# Mutations at a minibinder interface with an anti-sigma factor antagonist

An arginine projecting from a loop marked the edge of an otherwise largely helical site on the target, a bacterial anti-sigma factor antagonist. Beside it lay a patch of leucine, isoleucine and threonine, bordered by serines and charged residues. All structures and outcomes described here were computed, and none rests on a binding measurement.

Target sequence: MTNYQSRLRIKKVDDVTRVEFIDRNILDEGNIQAIGEEITDLIDQETVPKLLISFANVDHLSSSALGTLITISRRVKNRGGELRLSDIDPQIYDVFVITRLNKIFDIHETSEDAIKSFQA

Starting 88-residue minibinder: GSSSSSAAASVEQLAEFIRRNPEFVERIARELGVEYDVDRIIALLRRRGGQASEETARRLGRYAELLQDSDEEEIEAVLRLIILALKQ

Modelled complex:
């Protein structure tokens, strides 16, 4: 019963851990750090993590949150795992393009597409 | 206090990287629509570090760590994030 005050909605789909954000606005540094720590804990629970982060509920994302995503990506990669992002609103996606984060992350339009990509 | 000291250390780590890679950093700045040379970028970073909240200090620390231990594509993304933040 450790997730009652979690900032994430977490579901397992086969061997993929799917993460959604409860908050629509990921702007506050304290919130961002707590989210990053919670995701890091999920990564560390798996020998070879398969992680999907869905942005379906996210309206606003700060540049600090993008930095945290890079840290998450490195931690997944260091454990031999795979990371996918999905459901990024077009206005938010523009920031991924201008920062070249779209070249770093494996981004899919929908969670369903992202889930399928783990099966290759 | 300690957040000011931590932010200053992070800023100097960022400044060191920027000075060692001036043409790369200045190219990124031009691509983002800013005409900053490395001296200006470092001055702006030092101003942010001198006025740092705990949140700003934490962010600067994250960027400094990422620049030390990342591949070239990750380094470019972090530099773009930094320069975009300084533009505002």

The binder initially engaged the site mainly through helices 4 and 5, while its helix 2 reached target I98 and the loop arginine, R100. Each mutant was built on and compared with the best design so far, called the reference. Residues belong to the binder unless marked as the target's.

## 1. L81I

L81I, in helix 5, was favored by the calculation and entered the reference. Isoleucine rested against target S63, L66 and T99, just as leucine had. Its branching closer to the backbone may have fitted this surface better, although the unchanged contacts did not explain the gain.

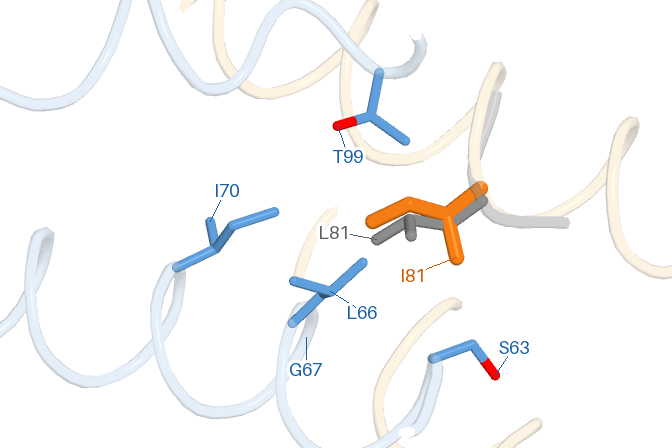
L81I, with the old side chain in gray, the new one in orange, and target S63, L66, G67, I70 and T99 in blue. The close-ups each come from a single predicted structure, whose polar contacts are dashed; only those that persist from model to model count as bonds in the text.

## 2. I81N

The calculation strongly disfavored I81N, so isoleucine stayed. The mutant could not be placed reliably on the target. A polar amide probably made a poor substitute for hydrocarbon beside target L66 and T99, since burying it without hydrogen-bond partners is costly.

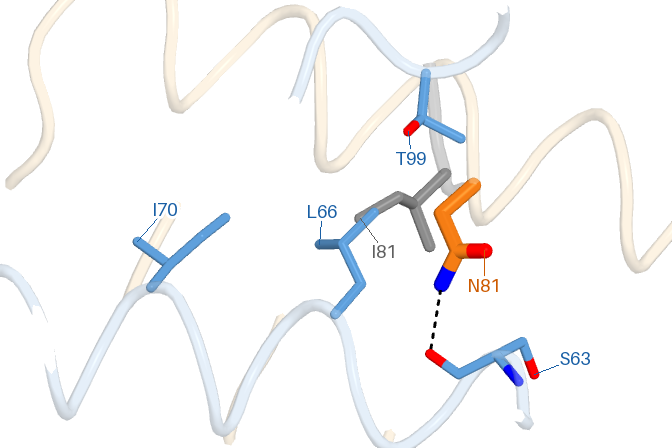
I81N with target S63, L66, I70 and T99.

## 3. S70E

S70E, in the loop between helices 4 and 5, made little difference and was not kept. Serine had grazed target R74, whereas glutamate found no lasting partner despite its complementary charge. Elsewhere, D69 settled against target R74, and R62 lost its hydrogen bond to target S64.

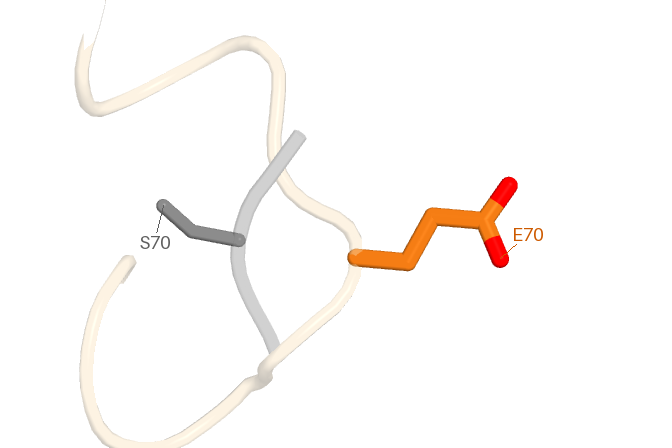
S70E, with the old binder overlaid on the new pose and no target residue close enough to draw.

## 4. E31I/L32K/R58Q/I81M

The mutant E31I/L32K/R58Q/I81M was disfavored, and the reference stood. In helix 2, I31 gave up the salt bridge to target R100, while K32 remained at the fringe of target I98. Q58 lost light contact with target E29 and Q33. The longer M81 kept target L66 and T99 but traded target S63 for G67 and I70. The cost could not be assigned to any one mutation.

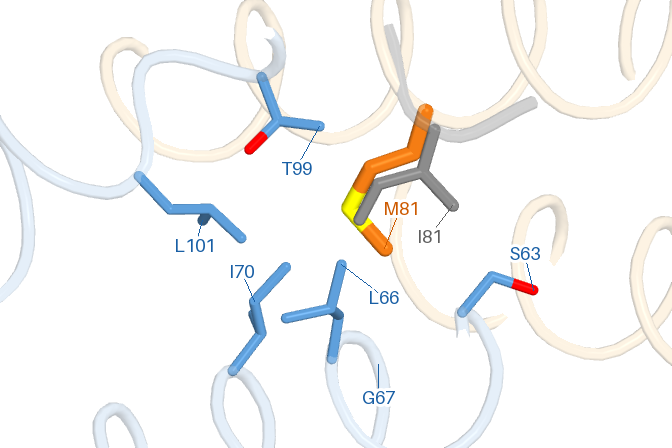
I81M with target S63, L66, G67, I70, T99 and L101.

## 5. V78F

V78F, in helix 5, was strongly disfavored and discarded. Both side chains only brushed target I70, but contacts shifted elsewhere: R62 moved from target S64 and G67 to target T71, L84 left target I98, and S70 gained a hydrogen bond to target R74. The bulky ring may have disturbed how the binder's helices sat together.

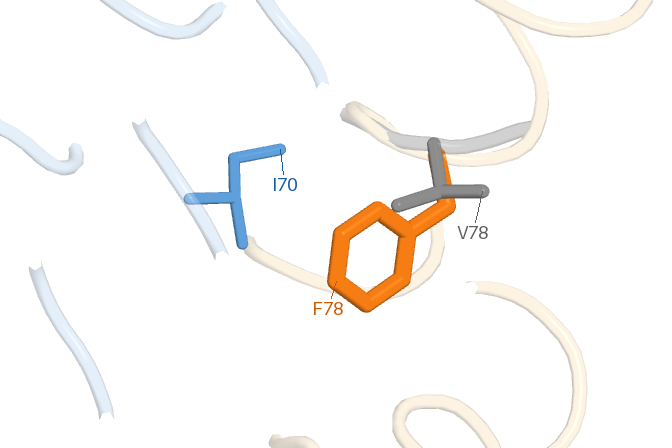
V78F beside target I70.

## 6. R58F/E73L/E76Y/L84F

The calculation heavily disfavored R58F/E73L/E76Y/L84F, leaving the reference unchanged. No dependable binding geometry emerged. R58 and E73 had been peripheral, but E76 had formed a salt bridge with target R100, and L84 had lain against target I98. Lost charge pairing or added aromatic bulk could have contributed.

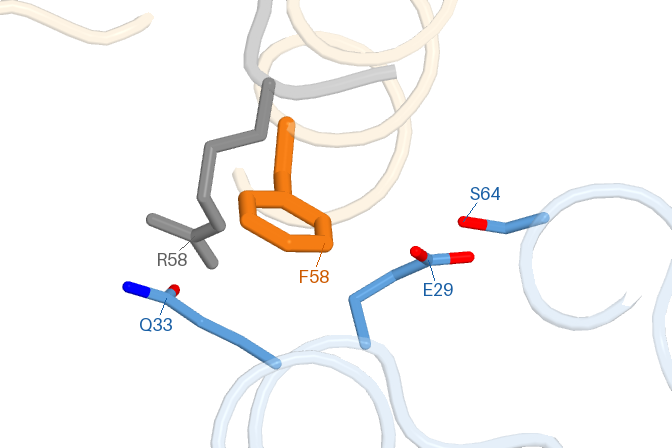
R58F with target E29, Q33 and S64.

## 7. L32T/E55D/Y63K/E74Q

L32T/E55D/Y63K/E74Q was strongly disfavored and set aside. Its position on the target was too uncertain to assign contacts. In the reference, E74 had met target I70, R74 and I104 and paired with target K77, a salt bridge that neutral glutamine cannot make. L32 and Y63 had skimmed target I98 and S63, respectively, and E55D preserved the negative charge that had faced target E29. The cause remained unresolved.

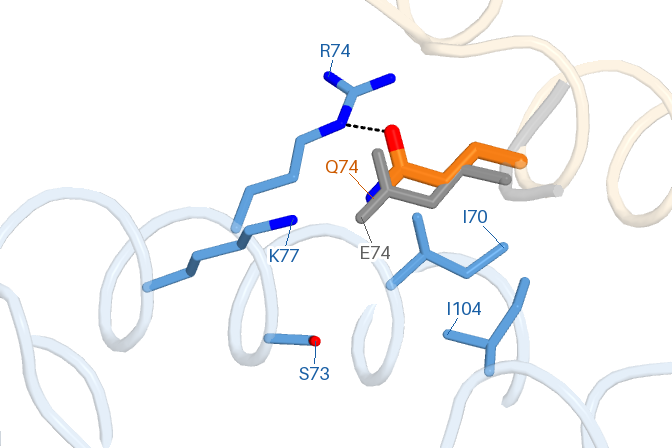
E74Q with target I70, S73, R74, K77 and I104.

## 8. E73Y

The calculation was indifferent to E73Y, and glutamate was retained. This helix 5 residue had been at the margin of target K103 and I104. Tyrosine made fuller contact with target I104, while the hydrogen bond from R62 to target S64 disappeared. The added packing brought no net benefit.

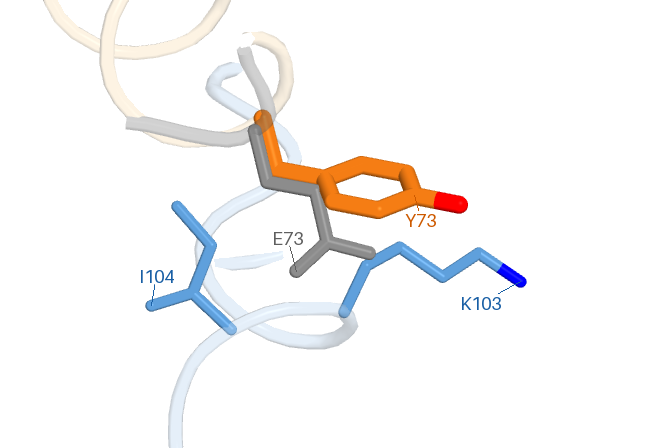
E73Y with target K103 and I104.

## 9. E73F/E76N/I81K/L84Y

E73F/E76N/I81K/L84Y was disfavored by a wide margin and dropped. The complex could not be modelled with confidence. Lysine introduced a charge where I81 had met target L66 and T99, a plausible liability given the result for I81N. However, the mutant also removed an acidic partner of target R100 and enlarged the residue facing target I98.

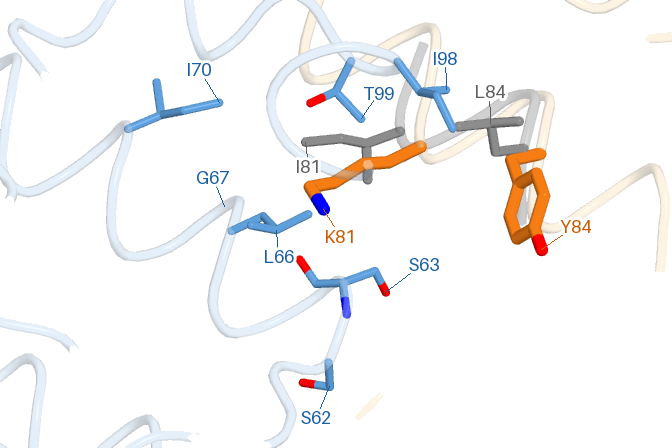
I81K/L84Y overlaid on the earlier design's pose, with target S63, L66, I70, I98 and T99.

## 10. R59K

R59K, in helix 4, was neither favored nor disfavored and was not adopted. Lysine preserved the positive charge and the glancing contacts with target E29 and S64. S70 gained a hydrogen bond to target R74 as R62 lost its bond to target S64.

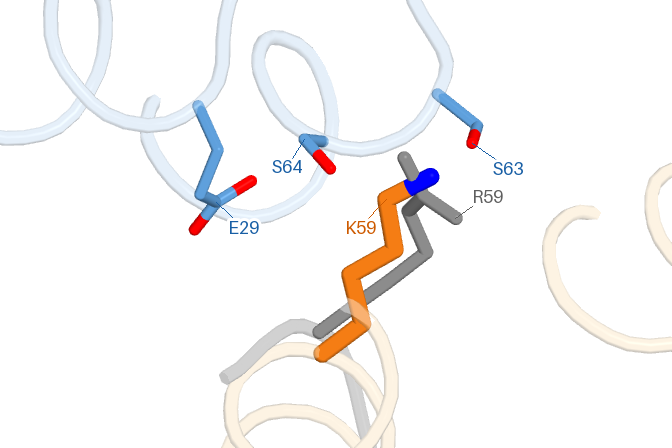
R59K with target E29, S63 and S64.

## 11. I41V/E55G/R59M/A77S

The calculation favored I41V/E55G/R59M/A77S, which became the reference. In helix 4, G55 removed a negative charge near target E29, and M59 lay more fully against target S64. In helix 5, S77 kept alanine's contact with target L101 and added a hydrogen bond to the backbone of target T99. Position 41, in helix 3, stayed off the interface.

R62 also gained packing against target T68, and Y63 bonded to the backbone of target S63. Reduced repulsion and a small, well-placed hydroxyl were plausible contributors, but neither was tested alone.

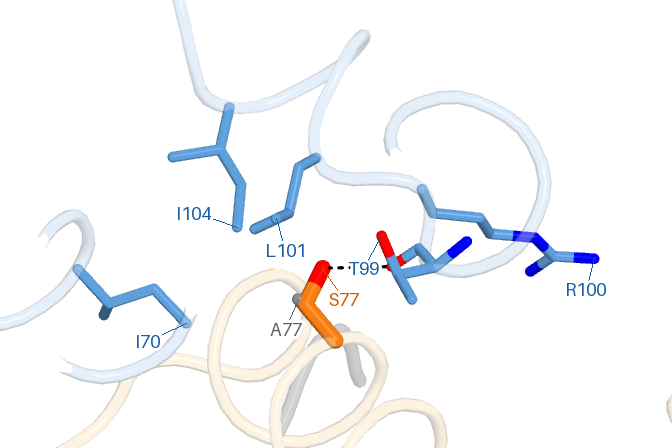
A77S with target I70, T99, R100, L101 and I104.

## 12. E31A/L32D/R62K/R80Y

E31A/L32D/R62K/R80Y was strongly disfavored and went no further. A31 lost the salt bridge to target R100, and D32 lost a light contact with target I98. K62 retained a hydrogen bond to target T68 but not to target S64. Y80 still covered target T99 and R100, but its hydrogen bond went to target R100 instead of the backbone of target I98. Removing the like-charge pairing of R80 with target R100 evidently did not offset the combined losses.

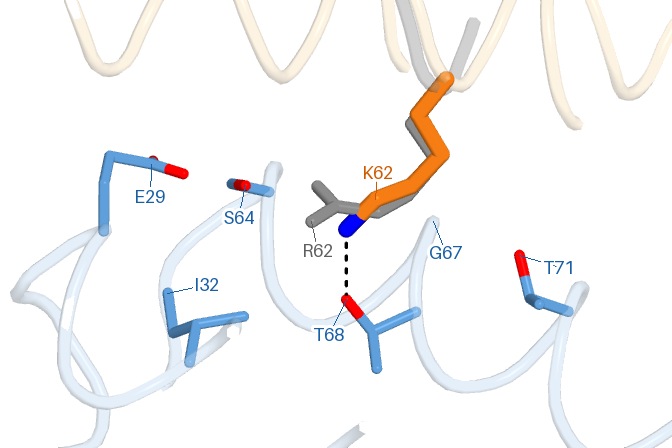
R62K with target E29, S64, G67, T68 and T71.

## 13. S3T/S70P/E76T/A85E

S3T/S70P/E76T/A85E came out about level with the reference, which was retained. Where alanine had only grazed target S63, E85 pressed against it and formed a hydrogen bond. Conversely, P70 lost a hydrogen bond to target R74, and T76 lost the salt bridge to target R100. Position 3 remained uninvolved. Gains and losses may have cancelled.

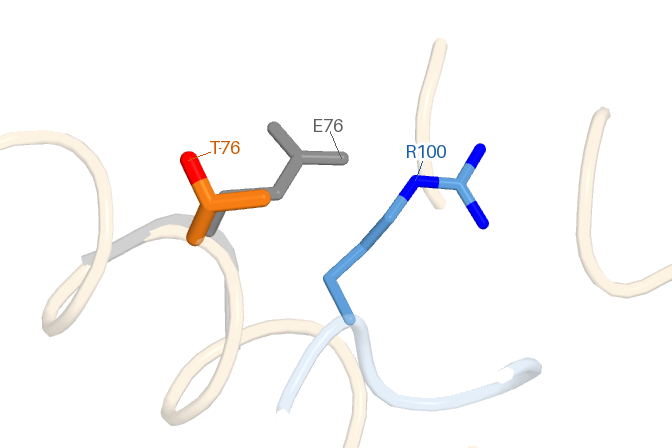
E76T beside target R100.

## 14. E31S/S53N/Y63F/A85E

E31S/S53N/Y63F/A85E was favored by the calculation and carried forward. Lacking tyrosine's hydroxyl, F63 exchanged a hydrogen bond to the backbone of target S63 for packing against that residue, which also formed a hydrogen bond with E85. S31 gave up the salt bridge to target R100, and loop position 53 had no stable contact before or after. R62 switched a hydrogen bond from target S64 to target T71. A better fit around target S63 was possible, although A85E had also appeared in a neutral mutant.

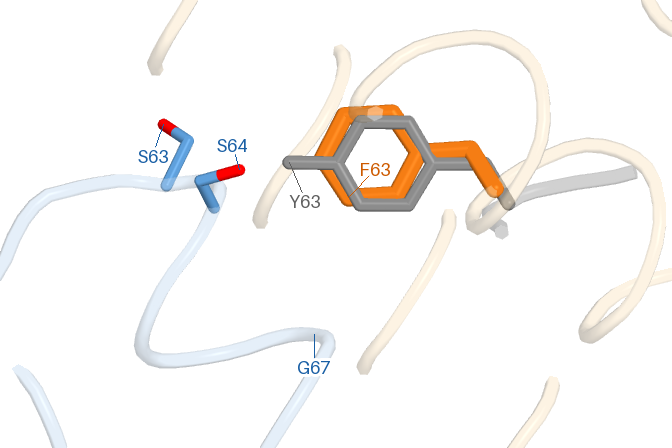
Y63F with target S63, S64 and G67.

## 15. R58Q/E73S/E74L/L84F

The calculation disfavored R58Q/E73S/E74L/L84F, and none of these mutations was kept. L74 still lay against target I70 and R74 but lacked glutamate's salt bridge to the latter. Q58 formed a hydrogen bond with target Q33, and S73 stayed peripheral. F84 maintained contact with target I98, while L32 lost it. The missing salt bridge or crowding by the ring may have been responsible.

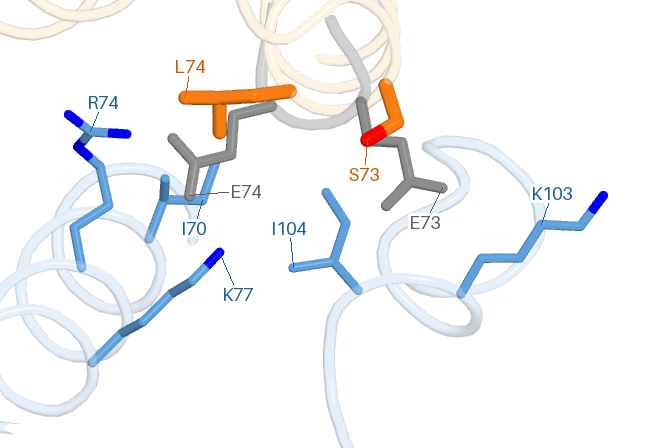
E74L/E73S with target I70, R74, K77, K103 and I104.

## 16. S5R

S5R had no appreciable effect, and the reference stayed as it was. Neither serine nor arginine at this helix 1 position made sustained contact with the target.

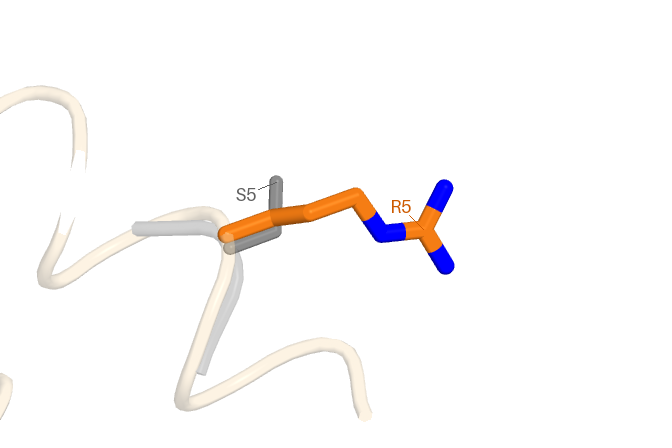
S5R, with no target residue near enough to draw.

## 17. R62P/E65A/E73D/E74L

R62P/E65A/E73D/E74L was disfavored and not retained. R62 had stretched across target G67 and T68 and formed hydrogen bonds with target T68 and T71. Proline kept only a faint contact with target T71 and may also have strained helix 4. L74 contacted target I70 and I104 but again forfeited the salt bridge to target R74. Positions 65 and 73 had been marginal to begin with.

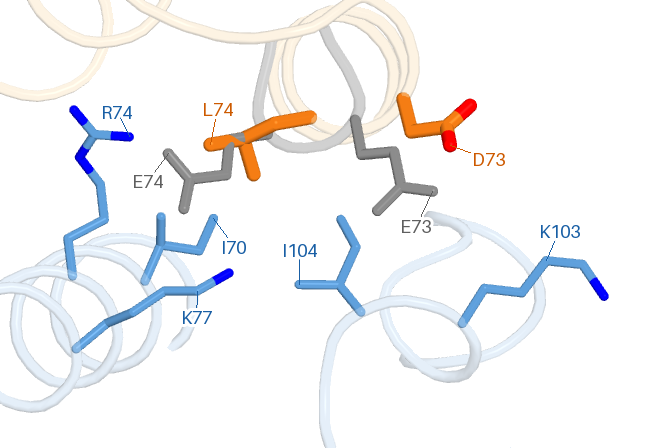
E74L/E73D with target I70, R74, K77, K103 and I104.

## 18. F63K/L66R/R80Q/L84D

The calculation strongly disfavored F63K/L66R/R80Q/L84D, so the reference held. No reliable arrangement of the complex was found. Charges replaced the nonpolar side chains that had covered target S63, G67, I70 and I98, and R66 risked repulsion from target R74. The arginine that had bonded to the backbone of target I98 was also gone. Together, these mutations probably made the binder's face too polar for the patch.

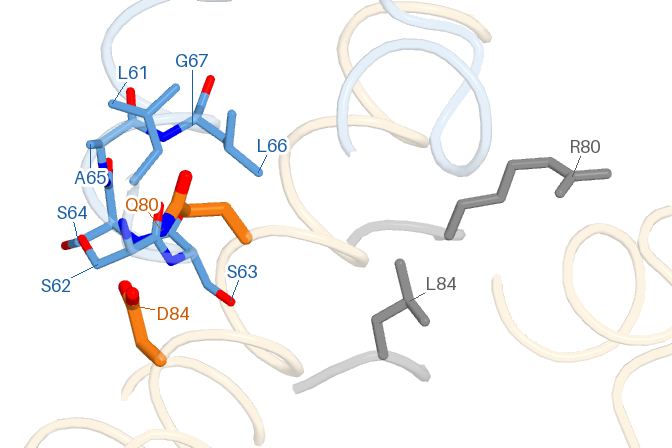
R80Q/L84D overlaid on the earlier design's pose, with target residues L61 through G67.

## 19. Q51R

Q51R was neutral in the calculation and was not taken up. This helix 3 position had no persistent target partner as either glutamine or arginine.

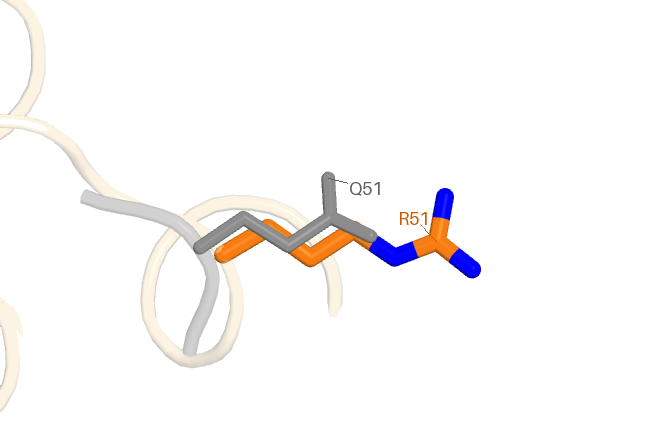
Q51R, with no target residue within drawing range.

## The best design and what the target wants

Mutant 14 was the best design overall. It carried E31S/I41V/S53N/E55G/R59M/Y63F/A77S/L81I/A85E, was strongly favored over the start, and had a confidently predicted interface.

Final sequence: GSSSSSAAASVEQLAEFIRRNPEFVERIARSLGVEYDVDRVIALLRRRGGQANEGTARMLGRFAELLQDSDEEEIESVLRIIILELKQ

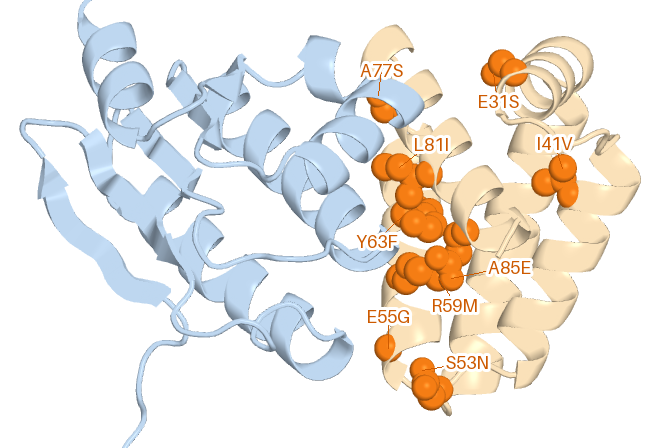
The final complex, with the target in pale blue, the binder in pale orange and the side chains that differ from the start as orange spheres.

The predictions favored a nonpolar center on binder helices 4 and 5: I81 against target L66 and T99, L84 against target I98, binder L66 against target G67 and I70, and F63 against target S63. The evidence was clearest at position 81, where single mutations placed isoleucine above leucine and far above asparagine. Nearby, position 78 strongly preferred valine to phenylalanine despite making little contact.

Around this center, the favored design used polar side chains with specific partners: R62 with target T68 and T71, E74 with target R74, E85 with target S63, and S77 and R80 with the target backbone at T99 and I98, respectively. It also placed M59 against target S64 and had no acid at position 55 facing target E29. These preferences were less certain because they came from combined mutations.

The predictions argued against polar or charged residues in the nonpolar center, aromatic bulk at position 78, and combinations that replaced R62, E74, R80 or L84. Single mutations at the margins or away from the interface, at positions 5, 51, 70 and 73, offered no predicted gain.